A binder at this site on 2-C-methyl-D-erythritol 2,4-cyclodiphosphate synthase from Methylobacteriaceae has to match a chemically mixed surface. Small alanines lie among long charged side chains on a target helix, with loops and partly hydrophobic strands alongside, so nonpolar packing and charge pairing must be arranged in the same space. All structures and effects on binding described here are computational judgments of a predicted interface, and none has been measured.

Target sequence: MTTYLTRLGTGFDVHAFTEGDHVWLGGIRIPADRGVLAHSDGDVALHALTDALLGAIADGDIGTHFPPSDEQWRGASSDRFLAHACDLVRARGGKIDHLDITVLAEAPRIGAHREAIRARIAEIANVPLTSVSIKATTTEKLGFVGRAEGLAAQAAATVRLPEIDLATADETAERRS

Starting binder, a 68-residue minibinder: DELEERLYDEAIVRVFKAKGNYKQGKLTAEEAKEEIRRVIAFMKENRLAKSDIAYVEEVLADFKKEVQ

Predicted structure:
Amino acid sequence: MTTYLTRLGTGFDVHAFTEGDHVWLGGIRIPADRGVLAHSDGDVALHALTDALLGAIADGDIGTHFPPSDEQWRGASSDRFLAHACDLVRARGGKIDHLDITVLAEAPRIGAHREAIRARIAEIANVPLTSVSIKATTTEKLGFVGRAEGLAAQAAATVRLPEIDLATADETAERRS
Amino acid sequence: DELEERLYDEAIVRVFKAKGNYKQGKLTAEEAKEEIRRVIAFMKENRLAKSDIAYVEEVLADFKKEVQ
């Protein structure tokens, strides 16, 4: 029986709006009257969630793992970043327990797309639908979100890691004596 | 319109539940492909936007490559 310790990570991302006819959010294409200013899909929700998972295993952030200078990840869609972060959790013998996302946006309206986003994220992360939650809020016309200059996402991820993975070799050696 | 948005979301839920169920061993690759084909037919029957249908057709094509 493996003893697990719970770990929490969080992430936050922001992108500006630009001209366009859709946004990528939570791994799905949402028709809209605007786009997101990015060279990639600009998916703030998947980016924030990727950072949350990397944070939960104390393994840097998206910029550490997916720099533009790395040919493997140049031009990669955000679902590949999330999938890789999930692989890193599992490579340590970890388990992904819960994924919670809050989108801050005046547009597009997220509520109508909640179930589709949950299904897509669950599919990418290979977790049950019940392990994925997404919420949306506006900022009451305050700030860059309220002025519709861009959108933001905040994410939290809980994982379980084996106790042995979290221990150091030095601590283990000292206790043996 | 509101109805079209709801039907699009229903389609997307069905597509990614099918792929997710394949990954979790609850569906075979052929069963998942067939469900996605049924979703595309559903979208066409309800006259969803051509760009939305094309997107789901691309998802199916990519899934076929993934499971070969």

The binder lays its first helix along the target's Ala112 to Glu123, while its third helix meets the target's Trp24 and Arg29. Each variant is made from the best design so far, initially this starting sequence, and compared with it. Mutations always refer to the binder.

The first variant carries Phe16Met/Lys19His and is predicted to bind much more weakly than the starting design. Originally, the binder's Phe16 rests against Ala119, Arg120 and Glu123 on the target helix, and its Lys19 forms a salt bridge with Glu123. The variant cannot be placed reliably on the target, and the loss cannot be divided between the two mutations.

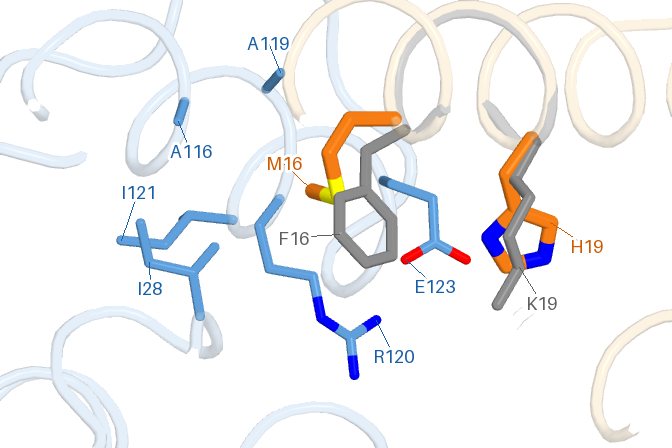
Phe16Met/Lys19His overlaid on the earlier pose near target Ala119, Arg120 and Glu123, with old side chains gray, new ones orange and target residues blue. Here and below, any dashes link polar atoms that lie close in one sampled model; a bond that most other predictions lack is treated as absent in the text.

Phe16Tyr yields a binder expected to grip the target more firmly than the starting design. Tyrosine keeps the ring's contacts with Ala119, Arg120 and Glu123 and also reaches the target's Ile28. Its slightly longer side chain may help it span the helix and the neighboring strand, although no hydrogen bond is seen for the hydroxyl. This variant becomes the best design so far.

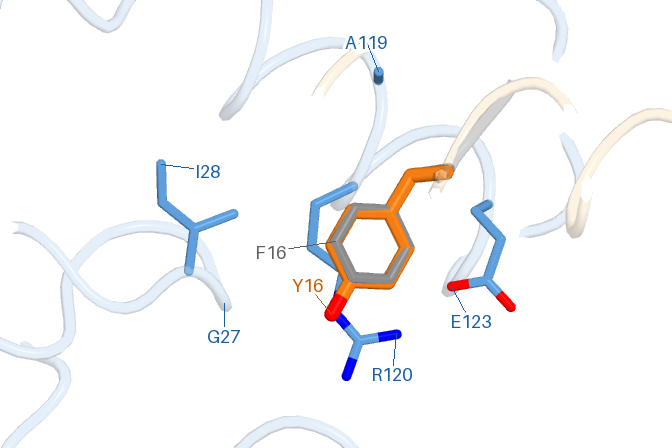
Phe16Tyr with target Ile28, Ala119, Arg120 and Glu123.

The modeled complex suggests that Arg6Lys leaves binding essentially unchanged. Neither side chain makes lasting contact with the target from this position in the first helix, and the positive charge is conserved. Arg6 is retained.

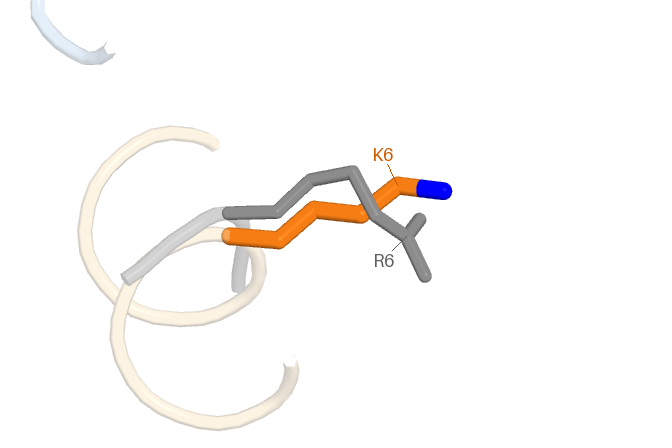
Arg6Lys, with no target residue near enough to be drawn.

With Ile12Ala/Asp52Ser, the binder is predicted to bind more strongly than the best design so far. In the first helix, Ile12 lies against the target's Ile28 and Ala116, which alanine only grazes. In the third, Asp52 gives up a salt bridge with the target's Arg29, and serine just brushes Pro31. These reduced contacts do not explain the gain. Smaller side chains may let the helices settle better, but neither mutation is tested alone. Both are carried forward.

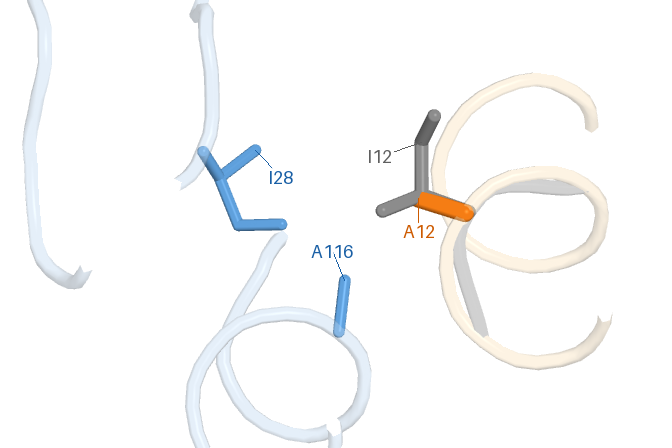
Ile12Ala with target Ile28 and Ala116.

Asp9Lys gives a binder whose computed grip is far looser. The binder's Asp9 sits against the target's His113 and hydrogen-bonds to the backbone of Ala116, whereas lysine makes only glancing contact with Ala112 and Ala116. Elsewhere, the binder's Glu5 leaves Ala112 and its Gln24 gains a hydrogen bond to the target's Asn126. A long, positive side chain probably fits poorly so close to the target backbone, and Asp9 stays.

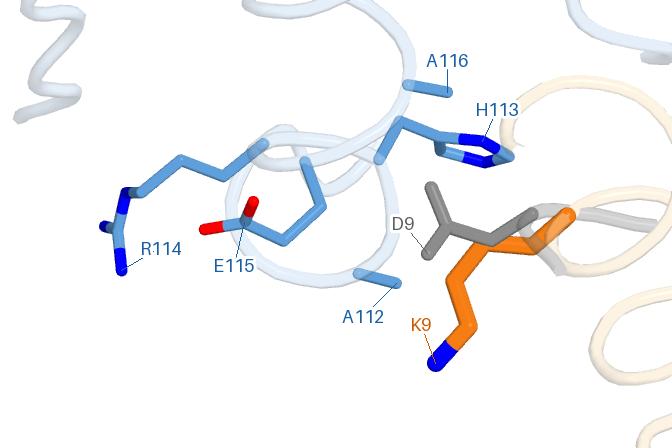
Asp9Lys beside the target segment from Ala112 to Ala116.

Modeling indicates that Tyr16Met greatly loosens binding. Tyrosine lies across the target's Ile28, Ala119 and Arg120, but with methionine no dependable binding arrangement emerges. Hydrophobicity alone seems insufficient here, perhaps because a flexible chain cannot supply the broad, rigid face of a ring.

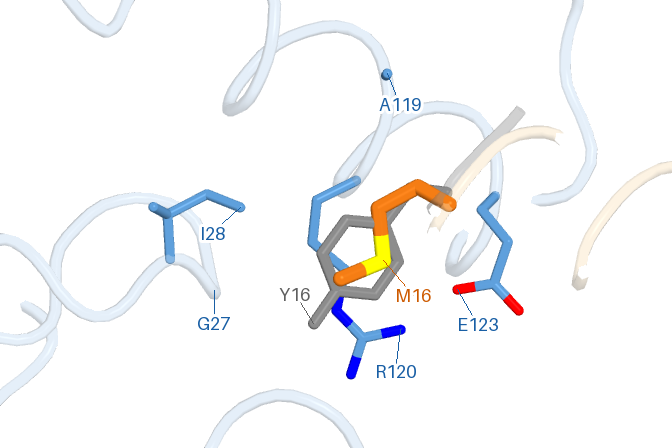
Tyr16Met with target Ile28, Ala119, Arg120 and Glu123.

The Glu2Gln variant is expected to bind about as strongly as the best design so far. Both residues merely skim the target's Arg109 from the start of the first helix, so the negative charge appears to contribute little. The mutation is not kept.

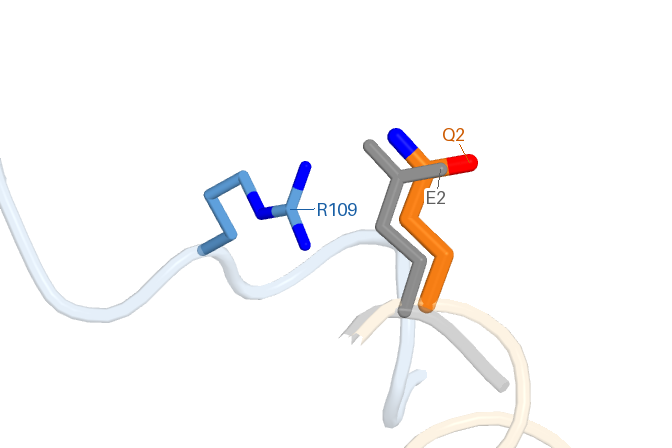
Glu2Gln with target Arg109.

Asp9Tyr/Lys23Tyr produces a binder predicted to hold the target far less firmly. Tyr9 contacts the target's Ile28, Ala112 and His113 but lacks the hydrogen bond to Ala116. Tyr23 still leans on Glu123, without the lysine's salt bridge or its hydrogen bond to that residue's backbone. The binder's Glu5 also loses Arg109 and Ala112, and its Tyr55 leaves Arg29. The added bulk may shift the binder, though either mutation could be responsible.

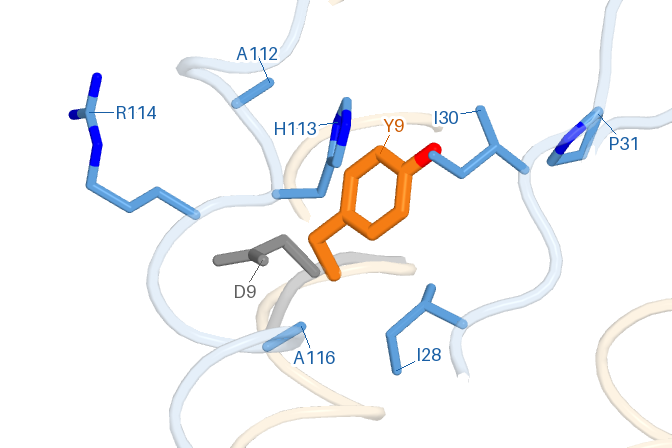
Asp9Tyr with target Ile28, Ala112, His113 and Ala116.

In the modeled complex, Tyr16Gly weakens binding severely. Glycine removes the side chain that covers the target's Ile28, Ala119 and Arg120, and the binder's placement becomes uncertain. Glycine also tends to destabilize helices, but the similar result with helix-friendly methionine points to the missing ring.

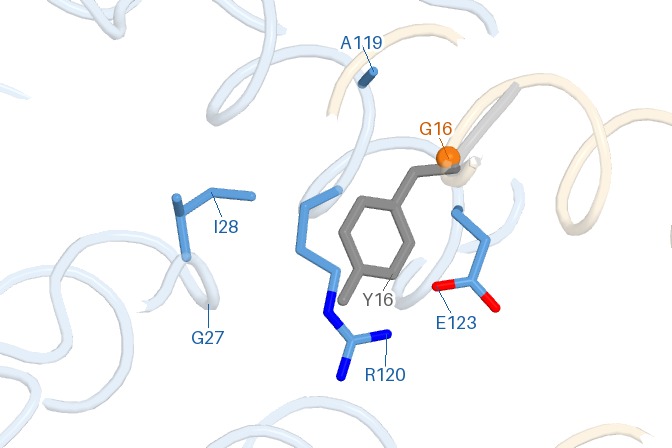
Tyr16Gly overlaid on the earlier pose, with target Ile28, Ala119 and Arg120.

Evaluated alone, Lys19His is predicted to bind much more weakly than the best design so far. Lys19 forms a salt bridge with the target's Glu123 despite the like charge of nearby Arg120. Histidine, shorter and mostly neutral, touches and hydrogen-bonds to Glu123 without pairing charges, and the binder's Lys23 loses its own salt bridge and packing there. Charge pairing with this glutamate thus appears to outweigh any repulsion from Arg120.

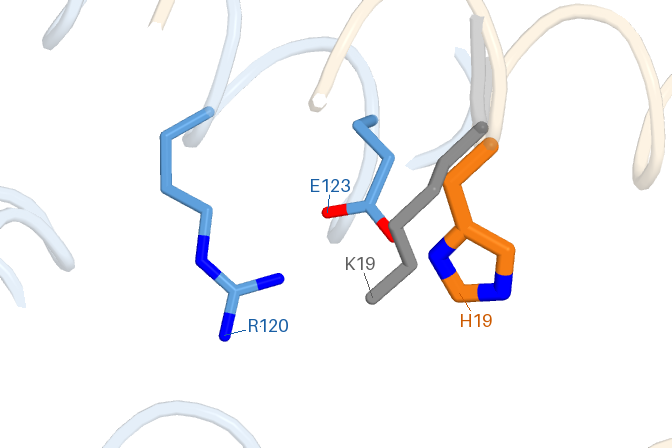
Lys19His with target Arg120 and Glu123.

Glu2Asp/Lys19Tyr yields a much looser predicted grip. No trustworthy complex is obtained, so the new contacts are unknown. Glu2 hardly engages the target's Arg109, whereas tyrosine removes the charge that Lys19 offers Glu123. Position 19 is therefore the likelier cause, although this pair does not isolate it.

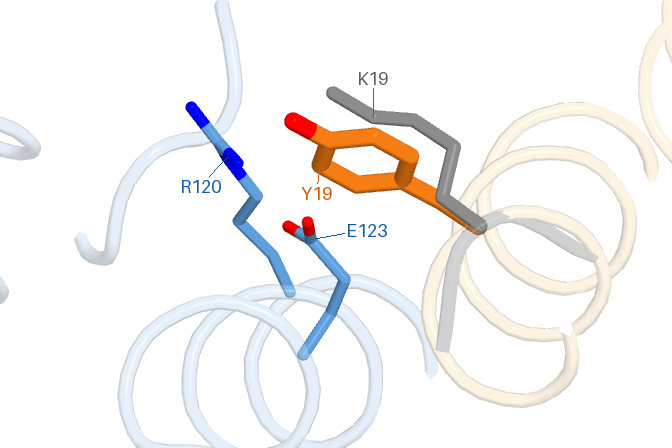
Lys19Tyr overlaid on the earlier pose, with target Arg120 and Glu123.

The model suggests that Glu5Asp/Lys23His makes little difference to binding. Asp5 preserves the salt bridge with the target's Arg109 and rests on His113 instead of Ala112. His23 gives up the salt bridge to Glu123 but still touches and hydrogen-bonds to it. With Lys19 in place, the charge at position 23 seems more dispensable. Neither mutation is adopted.

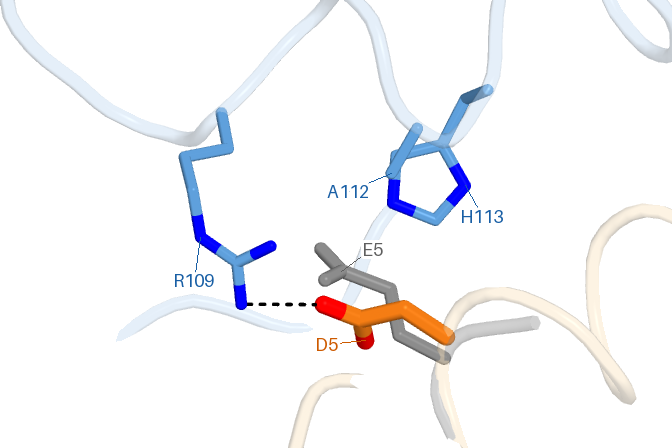
Glu5Asp with target Arg109, Ala112 and His113.

The variant with Val13Met/Tyr16Phe is computed to bind about as well as the best design so far. Val13 contacts the target's Glu115 and Ala116, and methionine trades Ala116 for Ala119. Phe16 covers Ile28, Ala119, Arg120 and Glu123, while the binder's Asp9 gains contact with Glu115 and its Lys17 with Leu129. Phenylalanine thus reaches Ile28 in this setting. Methionine might offset the loss of tyrosine, or the hydroxyl might now matter less. Val13 and Tyr16 remain.

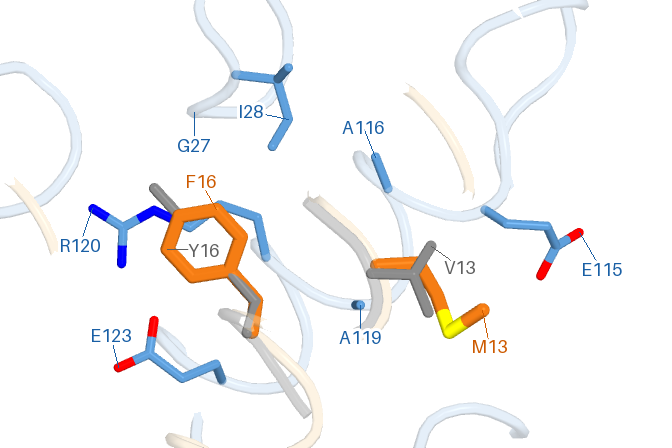
Val13Met/Tyr16Phe with target Ile28, Glu115, Ala116, Ala119, Arg120 and Glu123.

Glu5Phe/Tyr55Phe gives a binder expected to grip far less firmly. Phe5 has no persistent target contact, forfeiting the salt bridge with Arg109 and the packing on Ala112. In the third helix, Phe55 keeps the target's Trp24 but loses Arg29. Removing polar groups beside these arginines may be costly, but the share of each mutation is unknown.

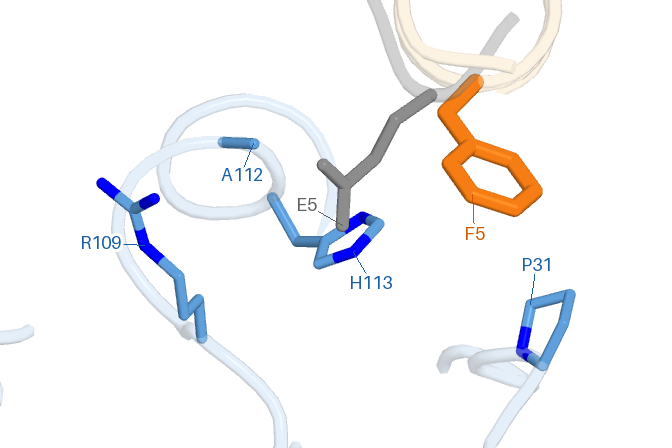
Glu5Phe with target Pro31, Arg109, Ala112 and His113.

According to the modeled complex, Asp9Ile/Lys64Glu leaves binding about the same. Ile9 nestles against the target's Ala112 and His113 in place of the backbone hydrogen bond, and position 64 in the third helix stays clear of the target with either charge. The binder's Gln24 gains hydrogen bonds to Asn126, while its Glu5 loses Arg109 and Ala112. Gains and losses may balance, and evidently neither an acid at position 9 nor the Arg109 salt bridge is indispensable. The pair is not kept.

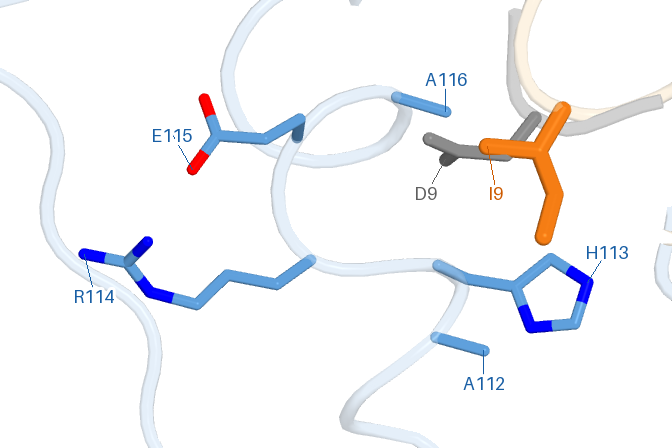
Asp9Ile beside the target segment from Ala112 to Ala116.

The Asp9Ser variant is predicted to bind more strongly than the best design so far. Serine gives up the contact with His113 and the hydrogen bond to Ala116, and instead hydrogen-bonds to the backbone of the target's Ala112. A small, neutral hydroxyl may suit this close approach to the main chain, consistent with compact aspartate and isoleucine being tolerated while the lysine and tyrosine variants fare badly. The mutation is kept.

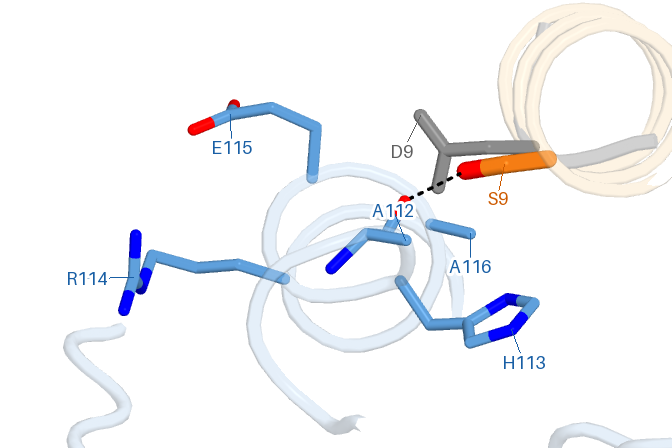
Asp9Ser beside the target segment from Ala112 to Ala116.

The best design overall carries Asp9Ser/Ile12Ala/Phe16Tyr/Asp52Ser. Its interface is modeled with confidence, and its predicted binding is far stronger than that of the starting design.

Final binder: DELEERLYSEAAVRVYKAKGNYKQGKLTAEEAKEEIRRVIAFMKENRLAKSSIAYVEEVLADFKKEVQ

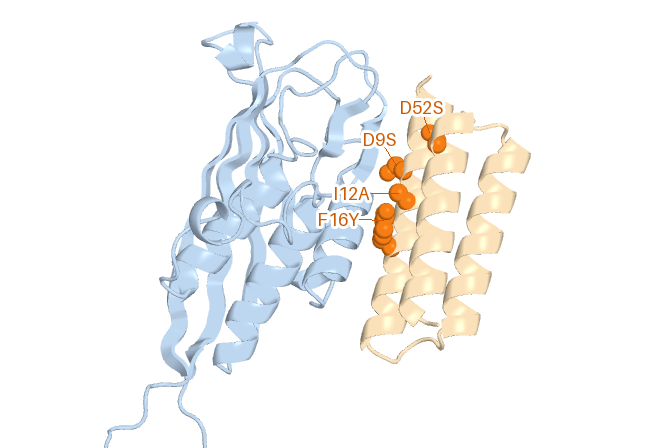
The final complex, with the target pale blue, the binder pale orange and side chains that differ from the start shown as orange spheres.

For this target, the predictions favor an aromatic ring at binder position 16, with tyrosine ahead in the one direct comparison, over the target's Ile28, Ala119 and Arg120. They also favor lysine at position 19 to pair with Glu123, and a small hydrogen-bonding serine at position 9 against the backbone of Ala112. Small residues at positions 12 and 52 are favored as a pair.

The binder's Lys23 reinforces the contact with Glu123, Val13 covers Glu115 and Ala116, and an acid at position 5 meets Arg109. Tyr8 and Tyr55 engage Arg29, with Tyr55 also resting on Trp24. Positions 2, 6 and 64 appear to contribute little. The predictions argue against methionine or glycine at 16, histidine at 19 and lysine at 9. Less certainly, because they appear only in pairs, they also disfavor tyrosine at 9, 19 or 23 and phenylalanine at 5 or 55.